Mutating an antibody Fv against the leucocin C immunity protein

The target was the leucocin C immunity protein from Lactobacillaceae: MKIRWFSGGEERKNSAVPLIDDLISELNKKDDNEPVIVVLNKYKDELIKKETSVPFILSRLNVDVSNVVRDNNIIMTDKESDILRDIRKLSSIRYGY

The starting binder was an antibody Fv: VH: QVQLVQSGAEVKKPGASVKVSCKASGYNLNFNYVHWVRQAPGQGLEWIGKIFALVDYKHFNQKFEDRATLTVDRSTSTVYMELSSLRSEDTAVYYCAKELSQSFRYWGQGTTVTVSS VL: DIQMTQSPSSLSASVGDRVTITCRTSGNVGNGLAWYQQKPGKAPKLLIYNVPNLHDAVPSRFSGSGSGTDYTLTISSLQPEDFATYYCQHMNMLPVTFGGGTKVEIK

Co-folded model of the target and the binder:
Amino acid sequence: MKIRWFSGGEERKNSAVPLIDDLISELNKKDDNEPVIVVLNKYKDELIKKETSVPFILSRLNVDVSNVVRDNNIIMTDKESDILRDIRKLSSIRYGY
Amino acid sequence: QVQLVQSGAEVKKPGASVKVSCKASGYNLNFNYVHWVRQAPGQGLEWIGKIFALVDYKHFNQKFEDRATLTVDRSTSTVYMELSSLRSEDTAVYYCAKELSQSFRYWGQGTTVTVSS
Amino acid sequence: DIQMTQSPSSLSASVGDRVTITCRTSGNVGNGLAWYQQKPGKAPKLLIYNVPNLHDAVPSRFSGSGSGTDYTLTISSLQPEDFATYYCQHMNMLPVTFGGGTKVEIK
Repeated sequence: MKIRWFSGGEERKNSAVPLIDDLISELNKKDDNEPVIVVLNKYKDELIKKETSVPFILSRLNVDVSNVVRDNNIIMTDKESDILRDIRKLSSIRYGY
Repeated sequence: QVQLVQSGAEVKKPGASVKVSCKASGYNLNFNYVHWVRQAPGQGLEWIGKIFALVDYKHFNQKFEDRATLTVDRSTSTVYMELSSLRSEDTAVYYCAKELSQSFRYWGQGTTVTVSS
Repeated sequence: DIQMTQSPSSLSASVGDRVTITCRTSGNVGNGLAWYQQKPGKAPKLLIYNVPNLHDAVPSRFSGSGSGTDYTLTISSLQPEDFATYYCQHMNMLPVTFGGGTKVEIK
């Protein structure tokens, strides 16, 4: 039997940070998306610092992104929405032995 | 309804500092930019800077970067603008404004700051 | 910095006149141009955002047009309450800048 060495938090971080960067890159194609980009950078920095659990950080990211999109009348493209969905799926994934 | 209520008029001497408050209600301050704009007597509008309350993210017009400070008290939904080393040219009405759709949709009532010797 | 040049700096007009105000920018500001009305002693009031969108409750006699570096505010039939100063503004890039203003006065 093989033992897989992985950290659930480290693996989620390693998946989440590139997705957040991809979303920021897509959002930067339009000028009126800065409020969302500010929120995404906040949570990227928290993920990098590892000051709390990754699932908790991603849960707060999903809530705050929803709020900033609503409060600023931001219209997400299909591609941006797809990336957000992938980030959301990552926040609900369980890793364990 | 969205409302921005600013602190009252101030009279200051050259070299002093002034701190103007802007209390937000009717929306969640955390997810919004608040901007500061001033207008000298008989003159046009001049942008000072902005703050995003959730993360205390700030950006200033380079003209004011050395003298302006923006802060937020999230518990009272209040943004503060402080301008130091005041000069007579700083005499103006100072406005806070809420950004929406790359525009200033909601404005405070304005705060008159008079700098005189 | 993007310079915003409004023309004219002032004008005199009568009730019922068609009024046209122009704003020229030193660089492309995309669709991120807004127009404001300001009356003495009052904060500016948003008229047009992300040209050509009319802000809620603004009368339909106001319209905005233009793109790139040339923008126009039009008042199709001037009313007594429209005598004010008008400003264009962009925030497509920082710093945010305003035009110098156009004062519309009673003829």

Binder residues carry HC or LC, for heavy or light chain, and are numbered sequentially along each chain. Unprefixed residues belong to the target.

The site was mostly helical. Pro35, Val38, Val39 and Val68 offered a hydrophobic surface, accompanied by the charged Glu34, Lys42, Asp64 and Asp71 and the polar Asn67 and Asn72. Loops contributed Asp31, Asp32 and Asn73. All structures and binding effects here were a model's predictions, not measurements.

1. The first design combined HC Tyr33 to Phe, HC Phe52 to Gly and LC Asn92 to Trp. The tyrosine had hydrogen-bonded to Glu34 and touched Pro35, the phenylalanine had covered Pro35, Val38 and Val39, and the asparagine had grazed Asp31. Predicted binding was far inferior to that of the start, the initial running best. No reliable pose emerged. Removing the ring from the hydrophobic surface was a plausible, but unisolated, cause.

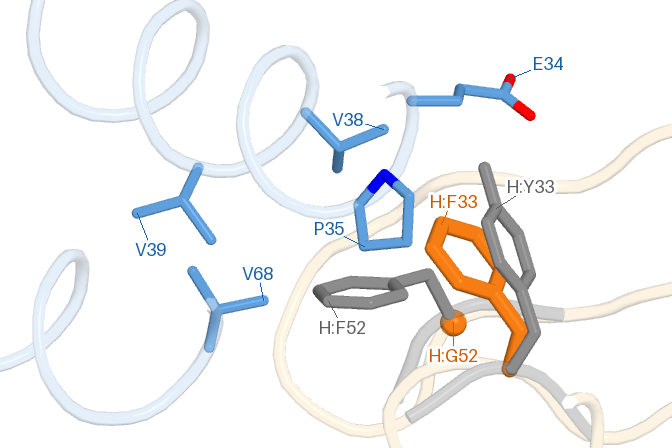
HC Tyr33 to Phe and HC Phe52 to Gly are overlaid on the earlier pose near Glu34, Pro35 and Val38, with old side chains gray, new ones orange and target residues blue. Dashes in these pictures mark polar contacts in a single prediction; only those that persist from model to model count as bonds in the text.

2. Next came HC Tyr33 to Arg, HC Phe52 to Ser and HC Leu54 to Ile, replacing both rings at Pro35 and a leucine that touched Lys42. Contact with the target was expected to weaken sharply. The model could not place this binder with confidence, perhaps because so much aromatic surface was gone.

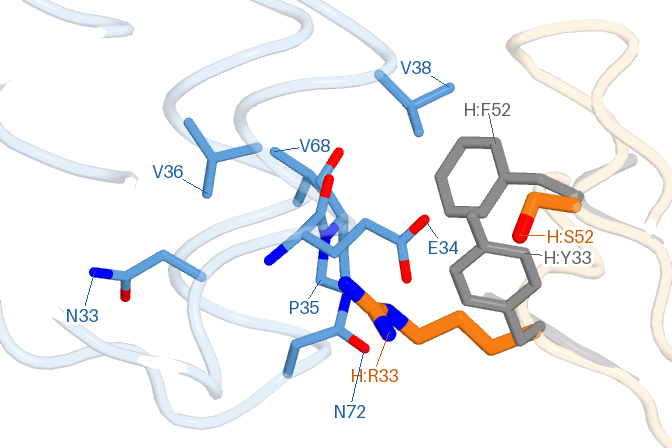
HC Tyr33 to Arg and HC Phe52 to Ser are overlaid on the earlier pose near Glu34, Pro35 and Val38.

3. HC Phe31 to Leu replaced a ring lying against Asp64, Asn67, Val68 and Asp71. This binder was predicted to underperform the running best. Leucine kept the backbone hydrogen bond to Asn72 but lost Asn67 and Asp71, probably because it had neither the ring's reach nor a polar group to compensate.

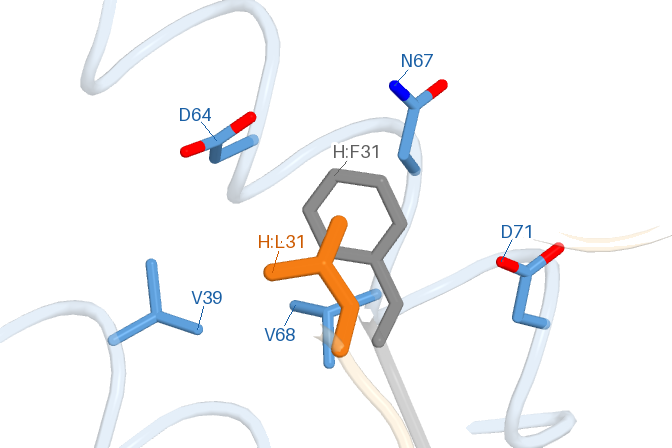
HC Phe31 to Leu is shown with Asp64, Asn67, Val68 and Asp71.

4. HC Ser101 to Ala removed a hydroxyl from a residue that only brushed Asn73. Modelled binding was much weaker than for the running best, with no dependable pose. So faint a contact did not explain the loss.

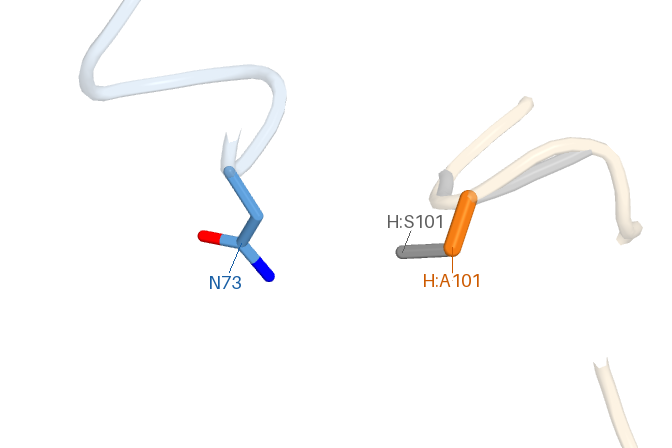
HC Ser101 to Ala is overlaid on the earlier pose beside Asn73.

5. HC Tyr33 to Phe, now alone, altered the ring that touched Pro35 and hydrogen-bonded to Glu34. The variant was predicted to gain a great deal of affinity and became the running best. Phenylalanine kept both packing contacts, while HC Tyr57 now touched Glu34 and hydrogen-bonded to it. Removing one hydroxyl may have let another serve the carboxylate better.

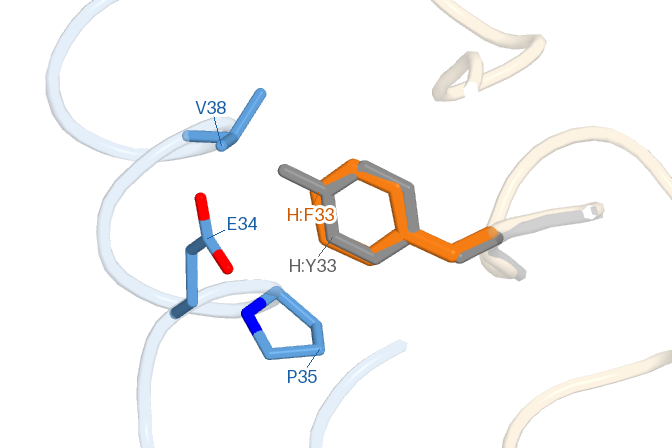
HC Tyr33 to Phe is shown with Glu34, Pro35 and Val38.

6. HC Tyr57 to His changed that new partner of Glu34, which also rested on Val38. Set against the running best, its computed binding was inferior. Histidine retained the hydrogen bond and the Val38 contact but no longer packed against Glu34, suggesting that the larger ring fitted better.

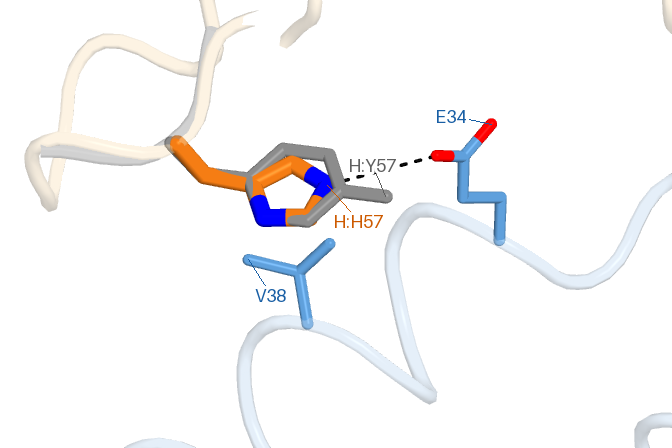
HC Tyr57 to His is shown with Glu34 and Val38.

7. HC Phe52 to Tyr added a hydroxyl to the ring over Pro35, Val38 and Val39. The interaction was expected to weaken. Tyrosine kept those contacts and hydrogen-bonded to the Pro35 backbone, but HC Tyr57 stopped packing on Glu34. Burying a polar group among hydrophobic residues may have cost more than the bond repaid.

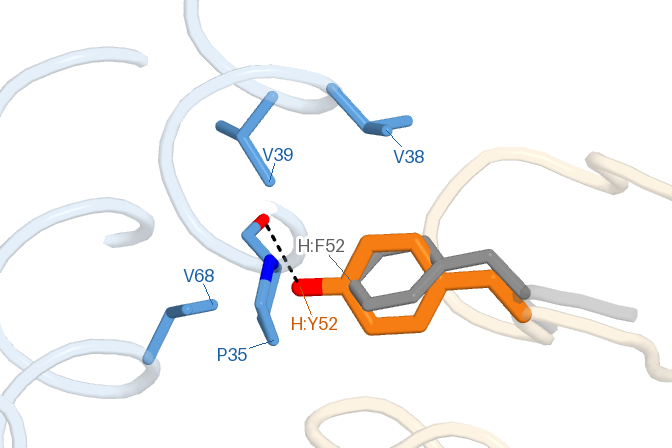
HC Phe52 to Tyr is shown with Pro35, Val38, Val39 and Val68.

8. This design combined HC Phe31 to Asn, HC Asn32 to Tyr and LC Asn92 to Pro. The ring had spanned Asp64, Asn67, Val68 and Asp71, while the asparagines had skimmed Asp71 and Asn72, and Asp31, respectively. The binder fell far short of the running best in the prediction. HC Asn31 hydrogen-bonded to Asp71, HC Tyr32 pressed against Asp71 and Asn72, and LC Pro92 met Asp31, but HC Tyr57 lost Glu34. Added bulk may have shifted the fit, though no mutation could be singled out.

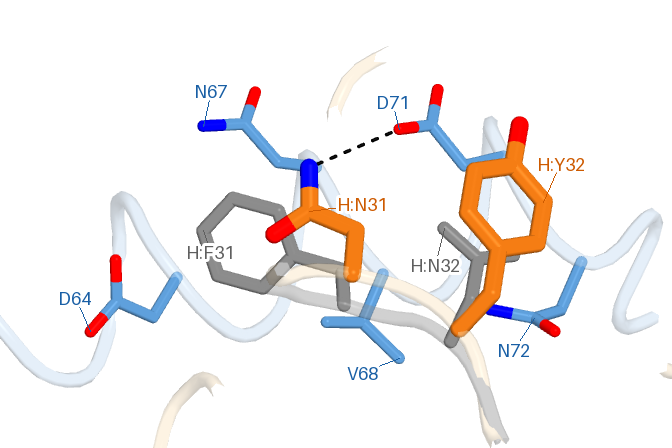
HC Phe31 to Asn and HC Asn32 to Tyr are shown with Val68, Asp71 and Asn72.

9. HC Phe31 to Lys, HC Phe33 to Leu and HC Tyr57 to Met replaced three rings, the first at Val68 and Asp71 and the others at Glu34. With these in place, predicted binding was far weaker. The pose became uncertain, possibly because flexible chains could not reproduce the rings' packing.

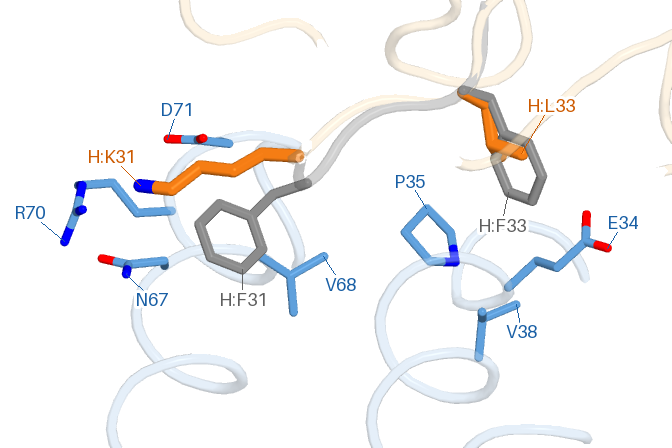
HC Phe31 to Lys and HC Phe33 to Leu are overlaid on the earlier pose near Glu34, Pro35, Val68 and Asp71.

10. HC Asn32 to Lys lengthened a residue at the fringe of Asp71 and Asn72. The variant was predicted to lose affinity. Lysine touched Asp71 and hydrogen-bonded to its backbone without forming a salt bridge, and HC Leu54 moved from Lys42 to Asp64. The long chain probably fitted poorly, with little return on its charge.

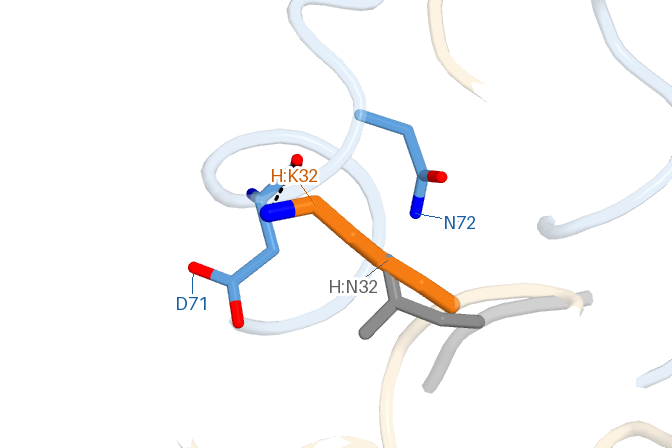
HC Asn32 to Lys is shown with Asp71 and Asn72.

11. HC Phe33 to Leu exchanged the ring on Glu34 and Pro35 for a branched chain. Its computed binding was far inferior to that of the running best. Leucine reached only Pro35, suggesting that a broad, flat face was needed to cover both.

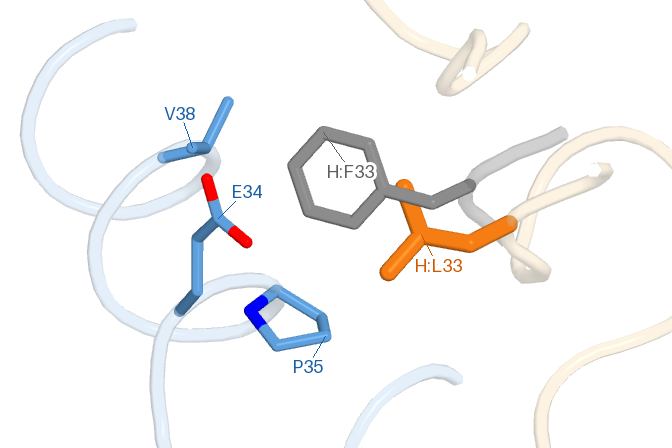
HC Phe33 to Leu is shown with Glu34, Pro35 and Val38.

12. HC Phe33 to Met put a flexible chain against the same two residues. Contact with the target was expected to weaken greatly. Methionine merely grazed Glu34, Pro35 and Val38, so hydrophobicity without the ring's shape again seemed insufficient.

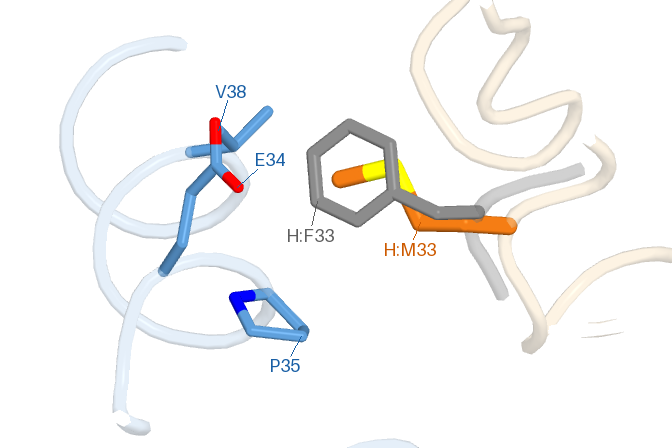
HC Phe33 to Met is shown with Glu34, Pro35 and Val38.

13. HC Asn32 to Arg revisited the light contact with Asp71 and Asn72. This binder was predicted to underperform the running best by a wide margin. Like lysine, arginine bonded to the Asp71 backbone with no salt bridge, and HC Phe31 lost Asp64. The position appeared to tolerate bulk poorly.

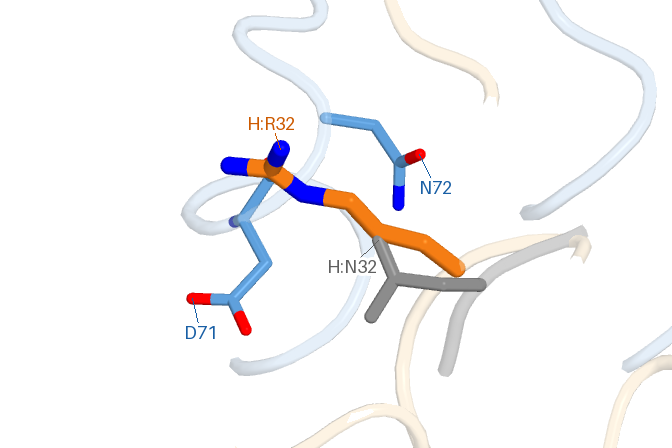
HC Asn32 to Arg is shown with Asp71 and Asn72.

14. HC Leu54 to Asn made the residue against Lys42 polar. Modelled binding was much weaker, and no trustworthy pose remained. A hydrophobic side chain may have been needed at this edge of the site.

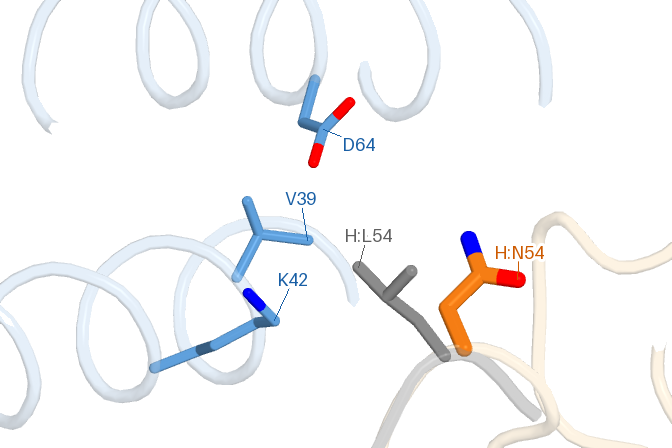
HC Leu54 to Asn is overlaid on the earlier pose near Val39, Lys42 and Asp64.

15. HC Phe52 to Ile, HC Leu54 to Tyr and HC Leu100 to Tyr changed the contacts with the Pro35 patch, Lys42 and Asn72, respectively. The variant was predicted to lose much of its affinity. Without a credible pose the cause stayed unclear, although every design replacing HC Phe52 had fared worse.

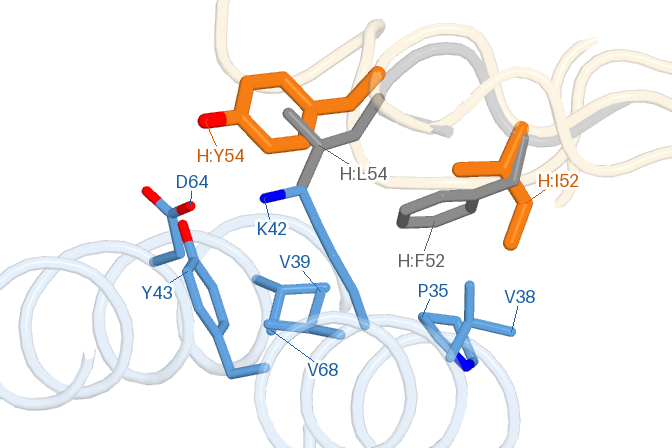
HC Phe52 to Ile and HC Leu54 to Tyr are overlaid on the earlier pose near Pro35, Val38, Val39 and Lys42.

16. HC Ser101 to Lys extended a residue that by now had no stable target contact. Its predicted binding was superior, making it the running best. Lysine formed a salt bridge with Asp32, lay against Asn73 and hydrogen-bonded to that residue's backbone. Length and positive charge probably let it engage this acidic loop, which alanine could not do.

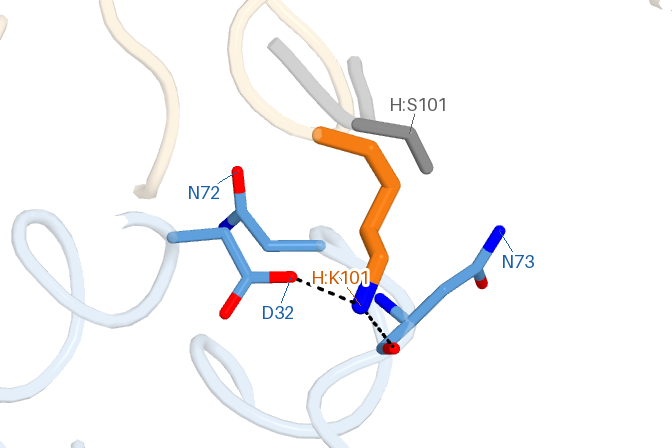
HC Ser101 to Lys is shown with Asp32, Asn72 and Asn73.

17. HC Lys50 to Asn replaced the salt-bridge partner of Glu34. The interaction was expected to weaken severely. Asparagine made no lasting contact and the binder adopted a different pose, suggesting that the charge pair had anchored its orientation.

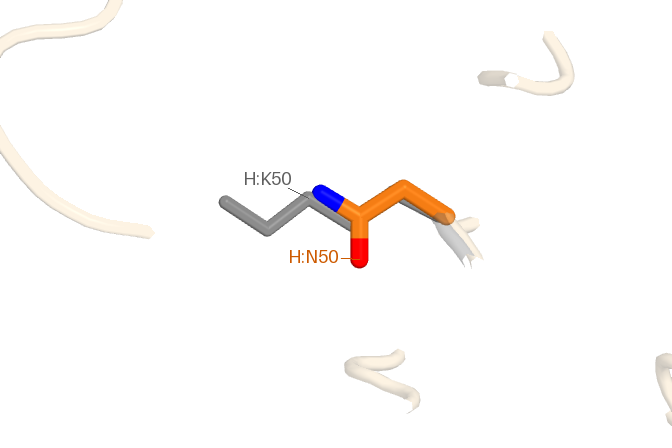
HC Lys50 to Asn is shown with the old binder laid onto the new pose and no target residue near enough to draw.

18. This design combined HC Asn30 to Asp, HC Phe31 to Asn and LC Pro95 to Ser. Only the phenylalanine had steadily touched the target, at Asp64, Asn67, Val68, Asp71 and Asn72. The binder was predicted to outbind the running best and replaced it. HC Asn31 kept Val68 and the backbone bond to Asn72 and hydrogen-bonded to Asp71, while HC Asn32 bonded to Asn72 and the Asp71 backbone. HC Leu54 moved to Asp64, HC Tyr57 lost its bond to Glu34, and the other two mutated residues stayed clear of the target. The polar network may have helped, but HC Asn31 had also appeared in design 8 and could not be credited alone.

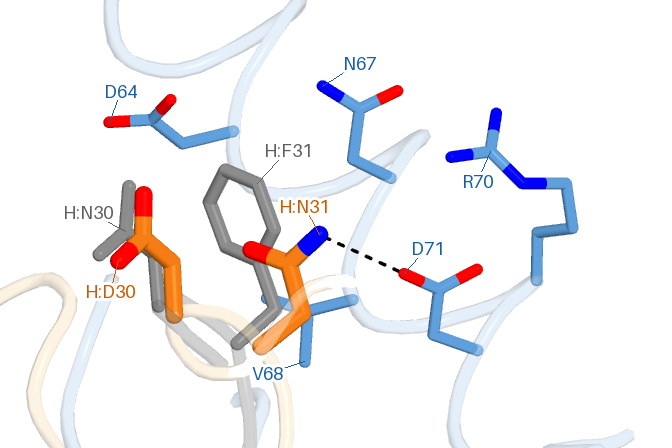
HC Phe31 to Asn and HC Asn30 to Asp are shown with Asp64, Asn67, Val68 and Asp71.

Design 18 was the best overall, with a confidently modelled interface and far stronger predicted binding than the start. It carried HC Asp30, HC Asn31, HC Phe33, HC Lys101 and LC Ser95: VH: QVQLVQSGAEVKKPGASVKVSCKASGYNLDNNFVHWVRQAPGQGLEWIGKIFALVDYKHFNQKFEDRATLTVDRSTSTVYMELSSLRSEDTAVYYCAKELKQSFRYWGQGTTVTVSS VL: DIQMTQSPSSLSASVGDRVTITCRTSGNVGNGLAWYQQKPGKAPKLLIYNVPNLHDAVPSRFSGSGSGTDYTLTISSLQPEDFATYYCQHMNMLSVTFGGGTKVEIK

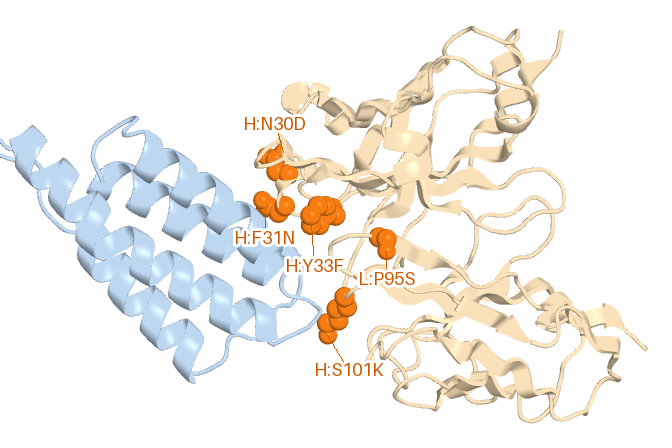
The final complex is shown with the target pale blue, the binder pale orange and side chains differing from the start as orange spheres.

For this target, the predictions favored phenylalanines at HC 33 and HC 52 over Pro35 and the nearby valines, with HC Lys50 paired to Glu34 and HC Leu54 and HC Tyr57 alongside. They favored lysine at HC 101, beside Asn73, although its salt bridge to Asp32 was absent from the final model. At Asp71 and Asn72 they favored keeping HC Asn32 small and polar, with HC Asn31 supported only in combination.

They disfavored hydroxyls on the two central rings, nonaromatic replacements for them, bulk at HC 32, asparagine at HC 50 or HC 54, and alanine at HC 101. An extra hydrogen bond did not by itself guarantee better predicted binding.